Mutating a nanobody against a bacterial DUF2203 domain-containing protein

The target is a bacterial DUF2203 domain-containing protein, with this sequence: MSKKRFTLTEARSLLPEVRRITAEASRTVDALVREIQSVSEDDSRRKALDREYAREVRTWAETIVALGCEVKGVFLVDFDNGQGYYCWKWPETDVDHFHGYEEGFGGRLRIN

The starting nanobody, numbered sequentially along its chain like the target, is: EVQLVESGGGLVQAGGSLRLSCVASGIISEFRQMAWYRQPPGNERDWVATILVEFVMYADSVKGRFTVSRDNAKNTLYLQMNSLEPEDTATYYCWDYDSEIWGQGTLVTVSS

Predicted starting complex, target first:
């Protein structure tokens, strides 16, 4: 797929769809985490639950990438703008942060 | 409050290996999203890898050479670095996504 570049307005316009997809995935992931927490690490069900968790996160990431975004962490979404990334973390309600191509999510700064 | 302490850095020849540790004070659940970053001398901090439960994402520059793992009993996150190159020379940091707390870093120097 061709790589998309976003203005801030375009990223903010896509965010409702990104948030909807992520909200749906987060509900499934949260339920899986609760189920995983209810069993010991030695429980025979634990490996299957871990695989299901990984599958759900992978499916979410692939769906987000199909919109032209980049994924650098679970429920963390980057919008390439040609100079770096506008970035968003679930459950933030708007795109309000930016980081350079090399700085990663941990180095992000508030836009305003 | 989480505190993170990295260790295991040092001087190693190109092609060598090192294992870094990040020990958390306080309880770090396997369900916290954590990351490794690195800062080459004179440069900005770069993302290396992210872990949540058993799901791990890697920067392209380290895929196949670096492996992240977690020992929940010791509240410790590991970074196994193999086939080290001079370009891997950096201070390595662990980072907790929820609290946005950084460790103090551990220096890795890879000699040619």
């Amino acid at each position: 797929m061709s790589k998309k570049r976003f203005t801030l307005t375009e990223a903010r316009s896509l965010l409702p769809e990104v948030r909807r997809i992520t909200a749906e995935a987060s509900r499934t992931v949260d339920a899986l985490v609760r189920e995983i927490q209810s069993v010991s690490e030695d429980d025979s069900r634990r490996k299957a639950l871990d695989r299901e968790y990984a599958r759900e996160v992978r499916t979410w990431a692939e769906t987000i990438v199909a919109l032209g975004c980049e994924v650098k962490g679970v429920f963390l979404v980057d919008f390439d703008n040609g100079q770096g990334y506008y970035c968003w973390k679930w459950p933030e309600t708007d795109v309000d942060h930016f980081h350079g191509y090399e700085e990663g999510f941990g180095g992000r700064l508030r836009i305003n | 409050e989480v505190q993170l302490v990295e260790s295991g850095g040092g001087l190693v020849q190109a092609g060598g290996s090192l294992r870094l540790s990040c020990v958390a004070s306080g309880i770090i659940s396997e369900f916290r999203q954590m990351a490794w970053y690195r800062q080459p001398p004179g440069n900005e901090r770069d993302w290396v890898a992210t872990i949540l439960v058993e799901f791990v994402m890697y920067a392209d520059s380290v895929k196949g050479r670096f492996t992240v793992s977690r020992d929940n009993a010791k509240n410790t996150l590991y970074l196994q670095m193999n086939s080290l190159e001079p370009e891997d020379t950096a201070t390595y940091y662990c980072w907790d996504y929820d609290s946005e707390i950084w460790g103090q870093g551990t220096l890795v120097t890879v000699s040619s």

All structures and binding outcomes here are computed predictions, not measurements.

Q: The starting design is the current lead, and its Phe31, in CDR1, rests against Val33, Ile36 and Gln37 on a target helix. Is mutating phenylalanine 31 to isoleucine predicted to strengthen or weaken the complex?

A: It weakens it in the prediction, and the variant has no reliable pose. Isoleucine is still hydrophobic, but it probably cannot cover this patch as a flat ring does.

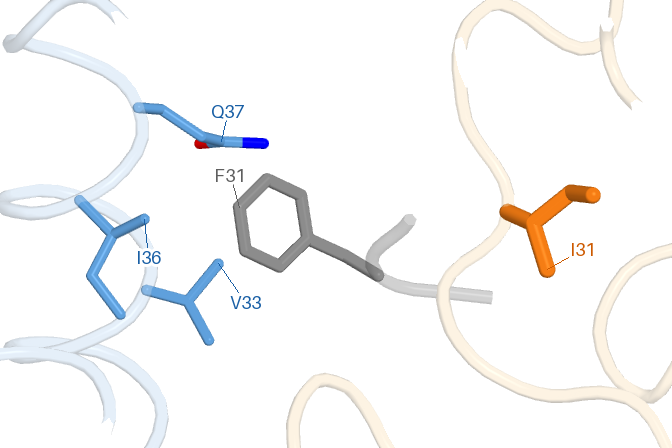
Phenylalanine 31 to isoleucine, laid onto the earlier pose near target Val33, Ile36 and Gln37, with the old side chain gray, the new one orange and target residues blue. The close-ups each come from a single predicted structure, whose polar contacts are dashed; the text goes by what most predictions agree on, which may be fewer bonds.

Q: Does mutating the same phenylalanine 31 to lysine undermine what the current lead is modelled to do well?

A: Yes, it undermines predicted binding, again leaving the pose uncertain. A flexible, charged side chain seems a poor partner for the target's Val33 and Ile36.

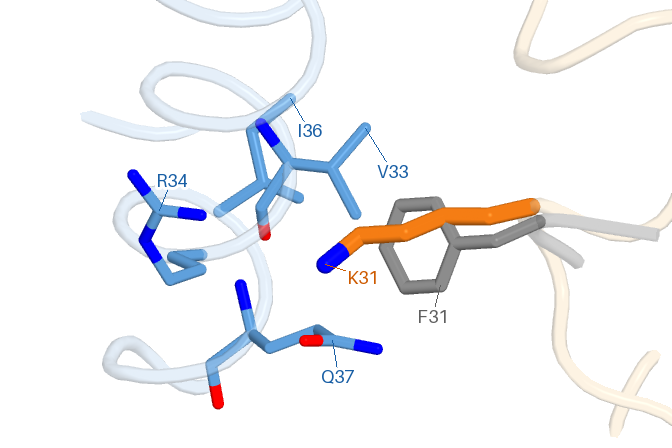
Phenylalanine 31 to lysine, laid onto the earlier pose near target Val33, Arg34, Ile36 and Gln37.

Q: The binder's Gln33, also in CDR1, touches target Val74 and hydrogen-bonds to its backbone. With glutamine 33 to leucine, is the binder expected to become less sticky?

A: Yes, less sticky by prediction, with no trustworthy placement on the target. Leucine cannot make that hydrogen bond, which may leave a backbone group in the target's loop without a partner.

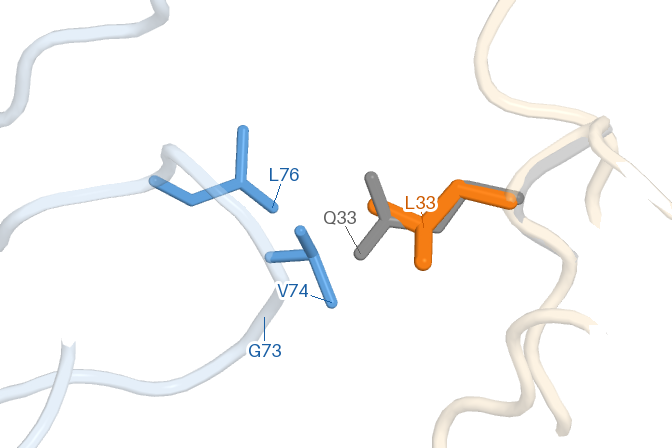
Glutamine 33 to leucine, laid onto the earlier pose near target Gly73, Val74 and Leu76.

Q: In CDR2, the binder's Thr50 hydrogen-bonds to the backbone of target Lys72. Does threonine 50 to tyrosine improve predicted binding, or is it a liability?

A: It's a predicted liability, and no convincing pose emerges. Tyrosine keeps a hydroxyl but holds it much farther out, probably too far for the same bond.

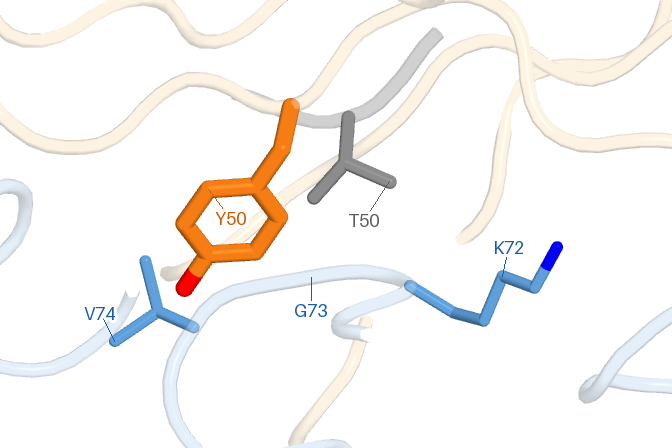
Threonine 50 to tyrosine, with target Lys72, Gly73 and Val74.

Q: Does threonine 50 to leucine, at that same contact with target Lys72, strengthen or weaken the modelled complex?

A: It weakens the modelled complex, and the pose is again unresolved. Both replacements are larger than threonine and give up its short reach to the backbone, suggesting that this spot suits a small polar residue.

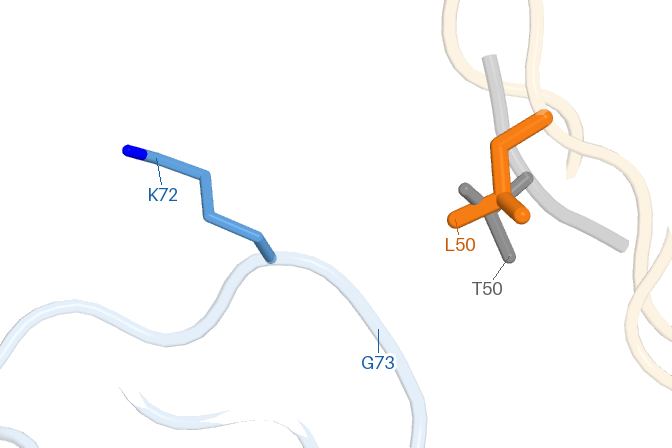
Threonine 50 to leucine, with target Lys72 and Gly73.

Q: The binder's Phe55, in CDR2, lies against the target's helical Tyr53, Ala54 and Val57 and its loop residue Val74. Is phenylalanine 55 to glutamate expected to undermine the current lead?

A: Yes, it undermines predicted binding, and the variant cannot be placed with confidence. Trading a ring for a charge on this largely nonpolar surface is probably costly.

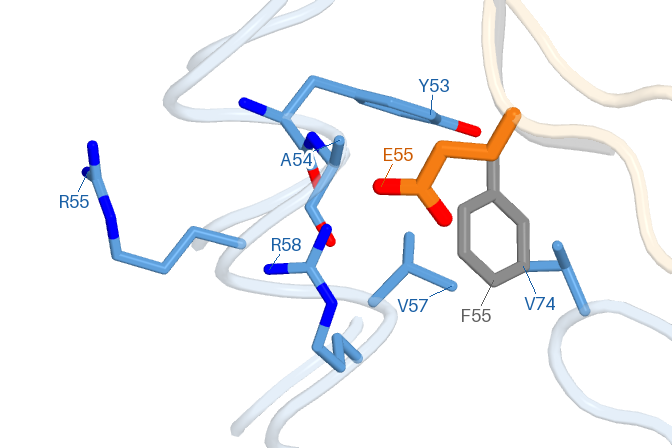
Phenylalanine 55 to glutamate, laid onto the earlier pose near target Tyr53, Ala54, Arg55, Val57, Arg58 and Val74.

Q: The binder's Val53, in CDR2, touches the target's Tyr53. With valine 53 to isoleucine, does the binder become less sticky in the prediction?

A: No, it is predicted to become far stickier, and this variant becomes the current lead. Ile53 keeps the contact with target Tyr53 and also reaches target Val33, so its extra carbon plausibly fills a hydrophobic gap. Other contacts shift too: the binder's Phe55 gains target Arg58, while its Tyr97 loses a backbone hydrogen bond to target Lys89.

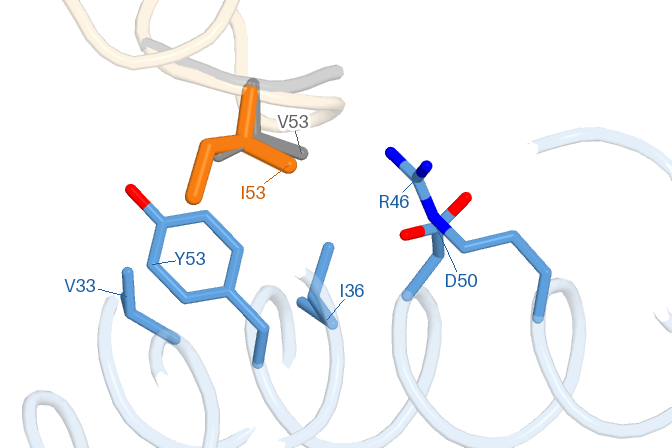
Valine 53 to isoleucine, with target Val33, Ile36, Arg46, Asp50 and Tyr53.

Q: The binder's Phe55 now meets target Tyr53, Ala54, Val57 and Arg58. Does phenylalanine 55 to tryptophan improve computed binding, or is it a liability?

A: It's a large liability in the prediction. Trp55 touches target Val57 and Val74 but lets go of the other helical residues, and the binder's Met57 loses target Gly73 and Val74. The double ring may be too bulky to sit where phenylalanine does.

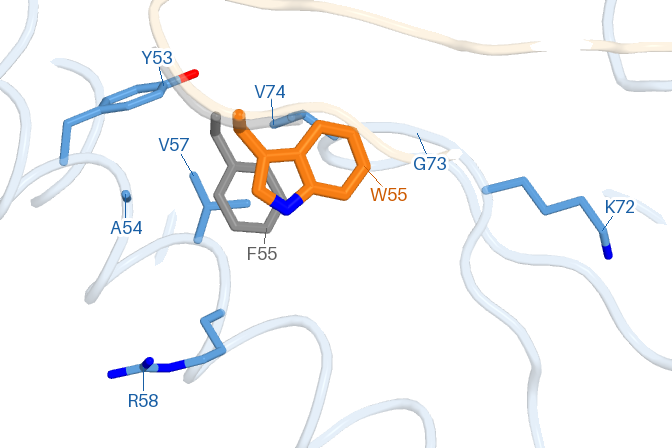
Phenylalanine 55 to tryptophan, with target Tyr53, Ala54, Val57, Arg58, Lys72, Gly73 and Val74.

Q: The binder's Ile53 sits against target Val33 and Tyr53. Is isoleucine 53 to tyrosine predicted to strengthen or weaken the complex?

A: It weakens the predicted complex. The new tyrosine touches target Ile36, Asp50 and Tyr53 and hydrogen-bonds to Arg46 and Asp50, but it loses Val33. A close hydrophobic fit may be worth more here than polar bonds, which must compete with water.

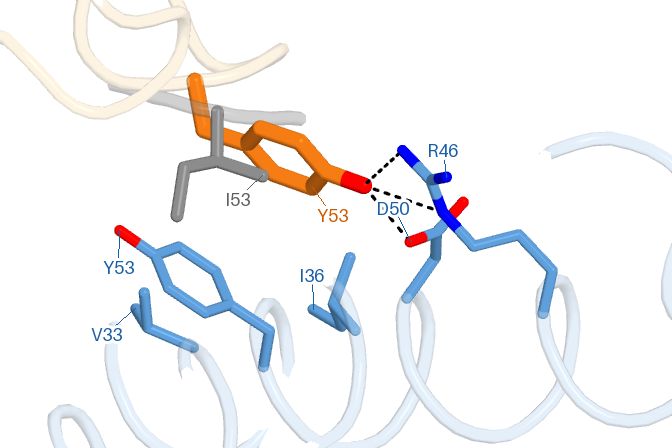
Isoleucine 53 to tyrosine, with target Val33, Ile36, Arg46, Asp50 and Tyr53.

Q: The binder's Glu54, in CDR2, lies against target Asp50, which is also negatively charged. Does glutamate 54 to alanine undermine the current lead's predicted binding?

A: No, it builds on it, and this variant becomes the current lead, carrying both Ile53 and Ala54. Alanine still touches target Asp50, so the predicted gain likely comes from removing the repulsion while keeping the contact.

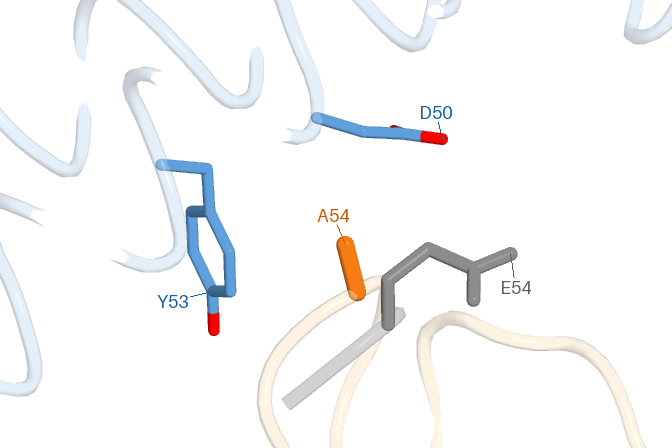
Glutamate 54 to alanine, with target Asp50 and Tyr53.

Q: With alanine now beside it, the binder's Ile53 still touches target Val33 and Tyr53. In this setting, is isoleucine 53 to tyrosine expected to make the binder less sticky?

A: Yes, less sticky in the prediction. Tyrosine again hydrogen-bonds to target Arg46 and Asp50 and gives up Val33. The preference for isoleucine therefore appears to hold with or without the neighboring charge.

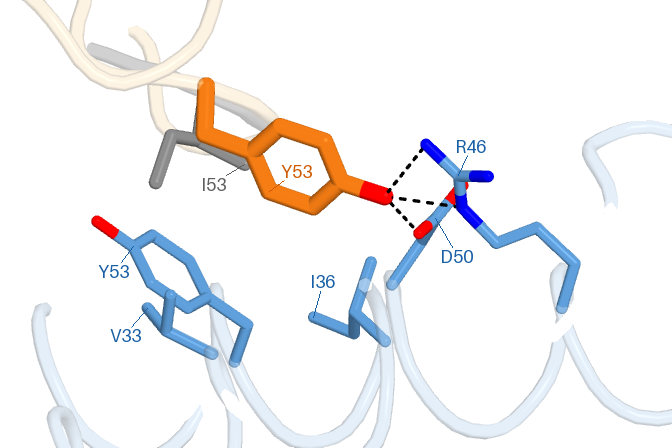
Isoleucine 53 to tyrosine in the Ala54 design, with target Val33, Ile36, Arg46, Asp50 and Tyr53.

Q: In the current lead, Phe55 contacts target Tyr53, Ala54, Val57, Arg58 and Val74. Does phenylalanine 55 to tyrosine improve predicted binding, or is it a liability?

A: Neither; it's predicted to be about neutral, and phenylalanine stays. Tyr55 keeps the helical contacts and loses target Val74, which the binder's Met57 picks up. A single aromatic ring seems to fit, with or without a hydroxyl.

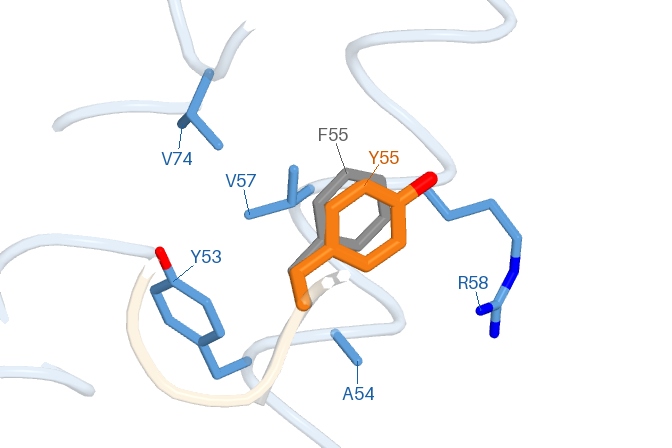
Phenylalanine 55 to tyrosine, with target Tyr53, Ala54, Val57, Arg58 and Val74.

Q: The binder's Glu30, in CDR1, forms a salt bridge with target Arg46 but also lies near the like-charged target Glu41. Does glutamate 30 to valine strengthen or weaken the computed complex?

A: It weakens the computed complex. Val30 only grazes target Arg46, suggesting that the salt bridge is worth more than any relief from repulsion.

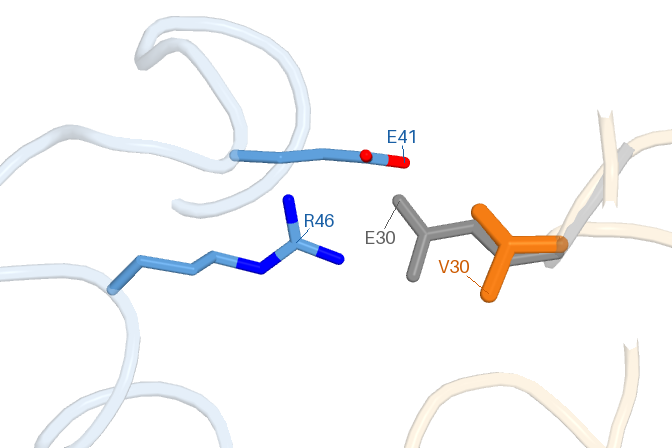
Glutamate 30 to valine, with target Glu41 and Arg46.

Q: The binder's Ala54 rests its methyl group against target Asp50. Is alanine 54 to glycine predicted to undermine the current lead?

A: Yes, it severely undermines predicted binding. Gly54 has no lasting contact with the target. The binder's Ile53 also loses target Val33, and its Thr50 loses the bond to target Lys72. Glycine's flexibility may loosen CDR2 as a whole.

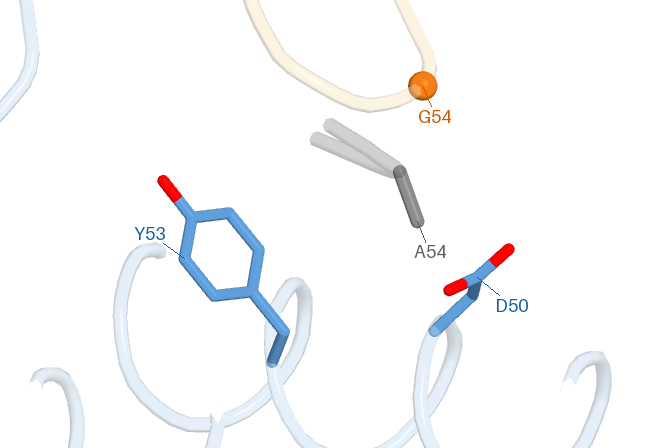
Alanine 54 to glycine, with target Asp50 and Tyr53.

Q: With alanine 54 to serine, at the same contact with target Asp50, does the modelled binder become less sticky?

A: No, it is predicted to be about equally sticky, so alanine stays. Ser54 touches target Asp50 and hydrogen-bonds to its backbone, with no clear benefit. Being small and uncharged is probably what the two residues usefully share.

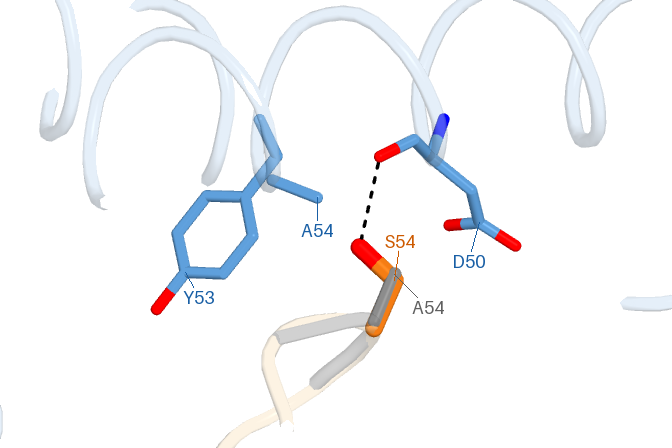
Alanine 54 to serine, with target Asp50, Tyr53 and Ala54.

Q: In CDR3, the binder's Tyr97 leans on Leu76 in a target strand and Phe105 in a target loop. Does tyrosine 97 to phenylalanine improve predicted binding, or is it a liability?

A: Neither; the prediction is about unchanged, and tyrosine stays. Phe97 keeps both contacts, which suggests that the hydroxyl contributes little.

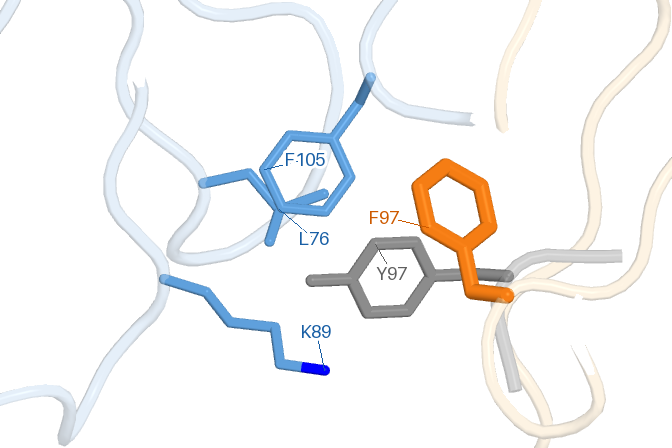
Tyrosine 97 to phenylalanine, with target Leu76, Lys89 and Phe105.

Q: Back at the binder's contact with target Asp50, is alanine 54 to phenylalanine expected to strengthen or weaken the complex?

A: It greatly weakens the predicted complex. Phe54 still touches target Asp50 and adds the target's Ala54, so the contacts alone do not explain the drop. One possibility is that a bulky ring fits poorly this close to the helix.

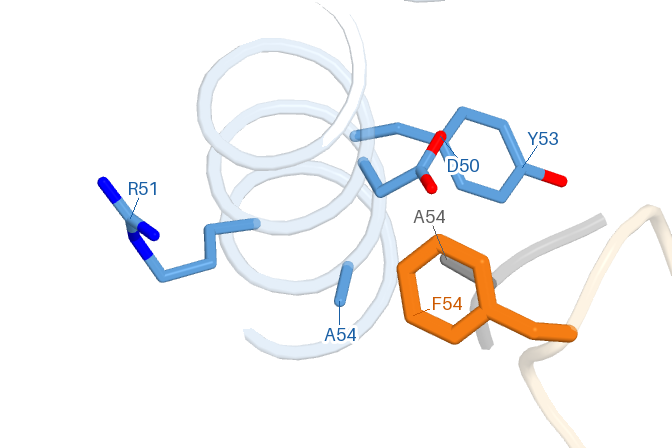
Alanine 54 to phenylalanine, with target Asp50, Arg51, Tyr53 and Ala54.

Q: The binder's Glu100, in CDR3, only brushes target Lys89 in the current lead. Does glutamate 100 to serine undermine predicted binding?

A: No, it keeps pace in the prediction, and glutamate stays. Ser100 touches target Gly106 instead. The charge probably adds little when its partner is so loosely engaged.

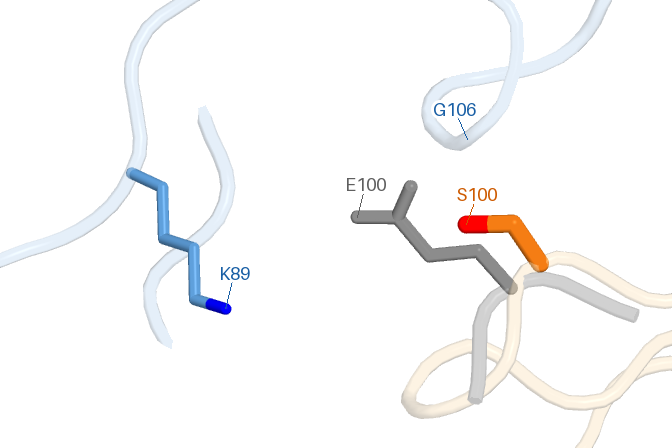
Glutamate 100 to serine, with target Lys89 and Gly106.

Q: The binder's Leu52, in CDR2, touches target Val74. With leucine 52 to tryptophan, is the binder predicted to become less sticky?

A: Yes, less sticky by prediction. Trp52 keeps target Val74 and makes a hydrogen bond from its own backbone to target Tyr53. However, the binder's Phe31 loses target Val33 and its Phe55 loses target Ala54, so the larger side chain may nudge those rings out of place.

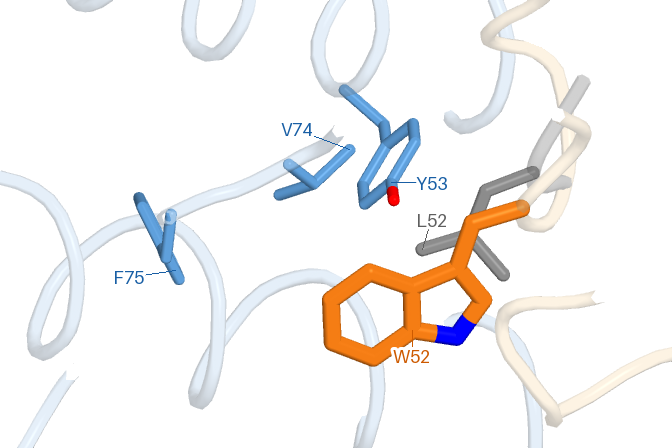
Leucine 52 to tryptophan, with target Tyr53, Val74 and Phe75.

The best design overall carries valine 53 to isoleucine and glutamate 54 to alanine. It is predicted to bind far better than the starting nanobody, although its modelled interface is only moderately confident.

Its sequence is: EVQLVESGGGLVQAGGSLRLSCVASGIISEFRQMAWYRQPPGNERDWVATILIAFVMYADSVKGRFTVSRDNAKNTLYLQMNSLEPEDTATYYCWDYDSEIWGQGTLVTVSS

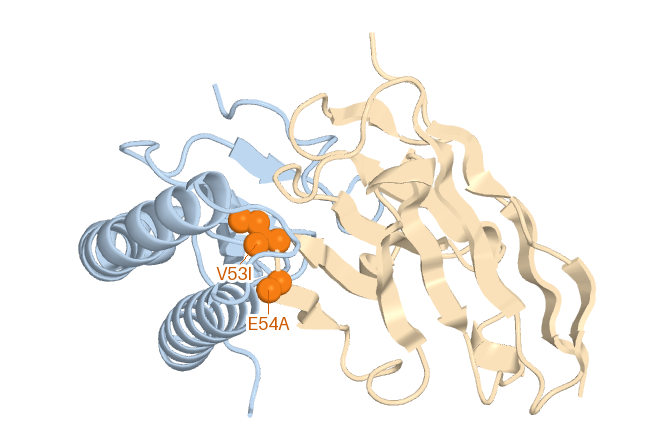
The whole final complex, with the target pale blue, the binder pale orange and the side chains that differ from the start as orange spheres.

Against this target, the predictions favor closely fitted hydrophobic side chains on the helical surface. That means phenylalanine at binder position 31 against target Val33, Ile36 and Gln37, and isoleucine at 53 against target Val33 and Tyr53. Binder position 55 suits phenylalanine or tyrosine, lying along target Tyr53, Ala54, Val57 and Arg58. Between those two CDR2 residues, position 54 needs a small, uncharged side chain, alanine or serine, facing target Asp50.

The predictions also favor keeping the binder's polar anchors: Gln33 and Thr50, bonded to the backbone of target Val74 and Lys72, and Glu30, paired with target Arg46. The tested CDR3 positions are more forgiving, with either tyrosine or phenylalanine serving at 97 and either glutamate or serine at 100.

What they disfavor in the binder is lysine or isoleucine at 31, glutamate at 54 or 55, glycine at 54, and nonpolar replacements for the anchors. They also disfavor larger rings within CDR2, namely tyrosine at 50 or 53, tryptophan at 52 or 55 and phenylalanine at 54, even where these add new contacts.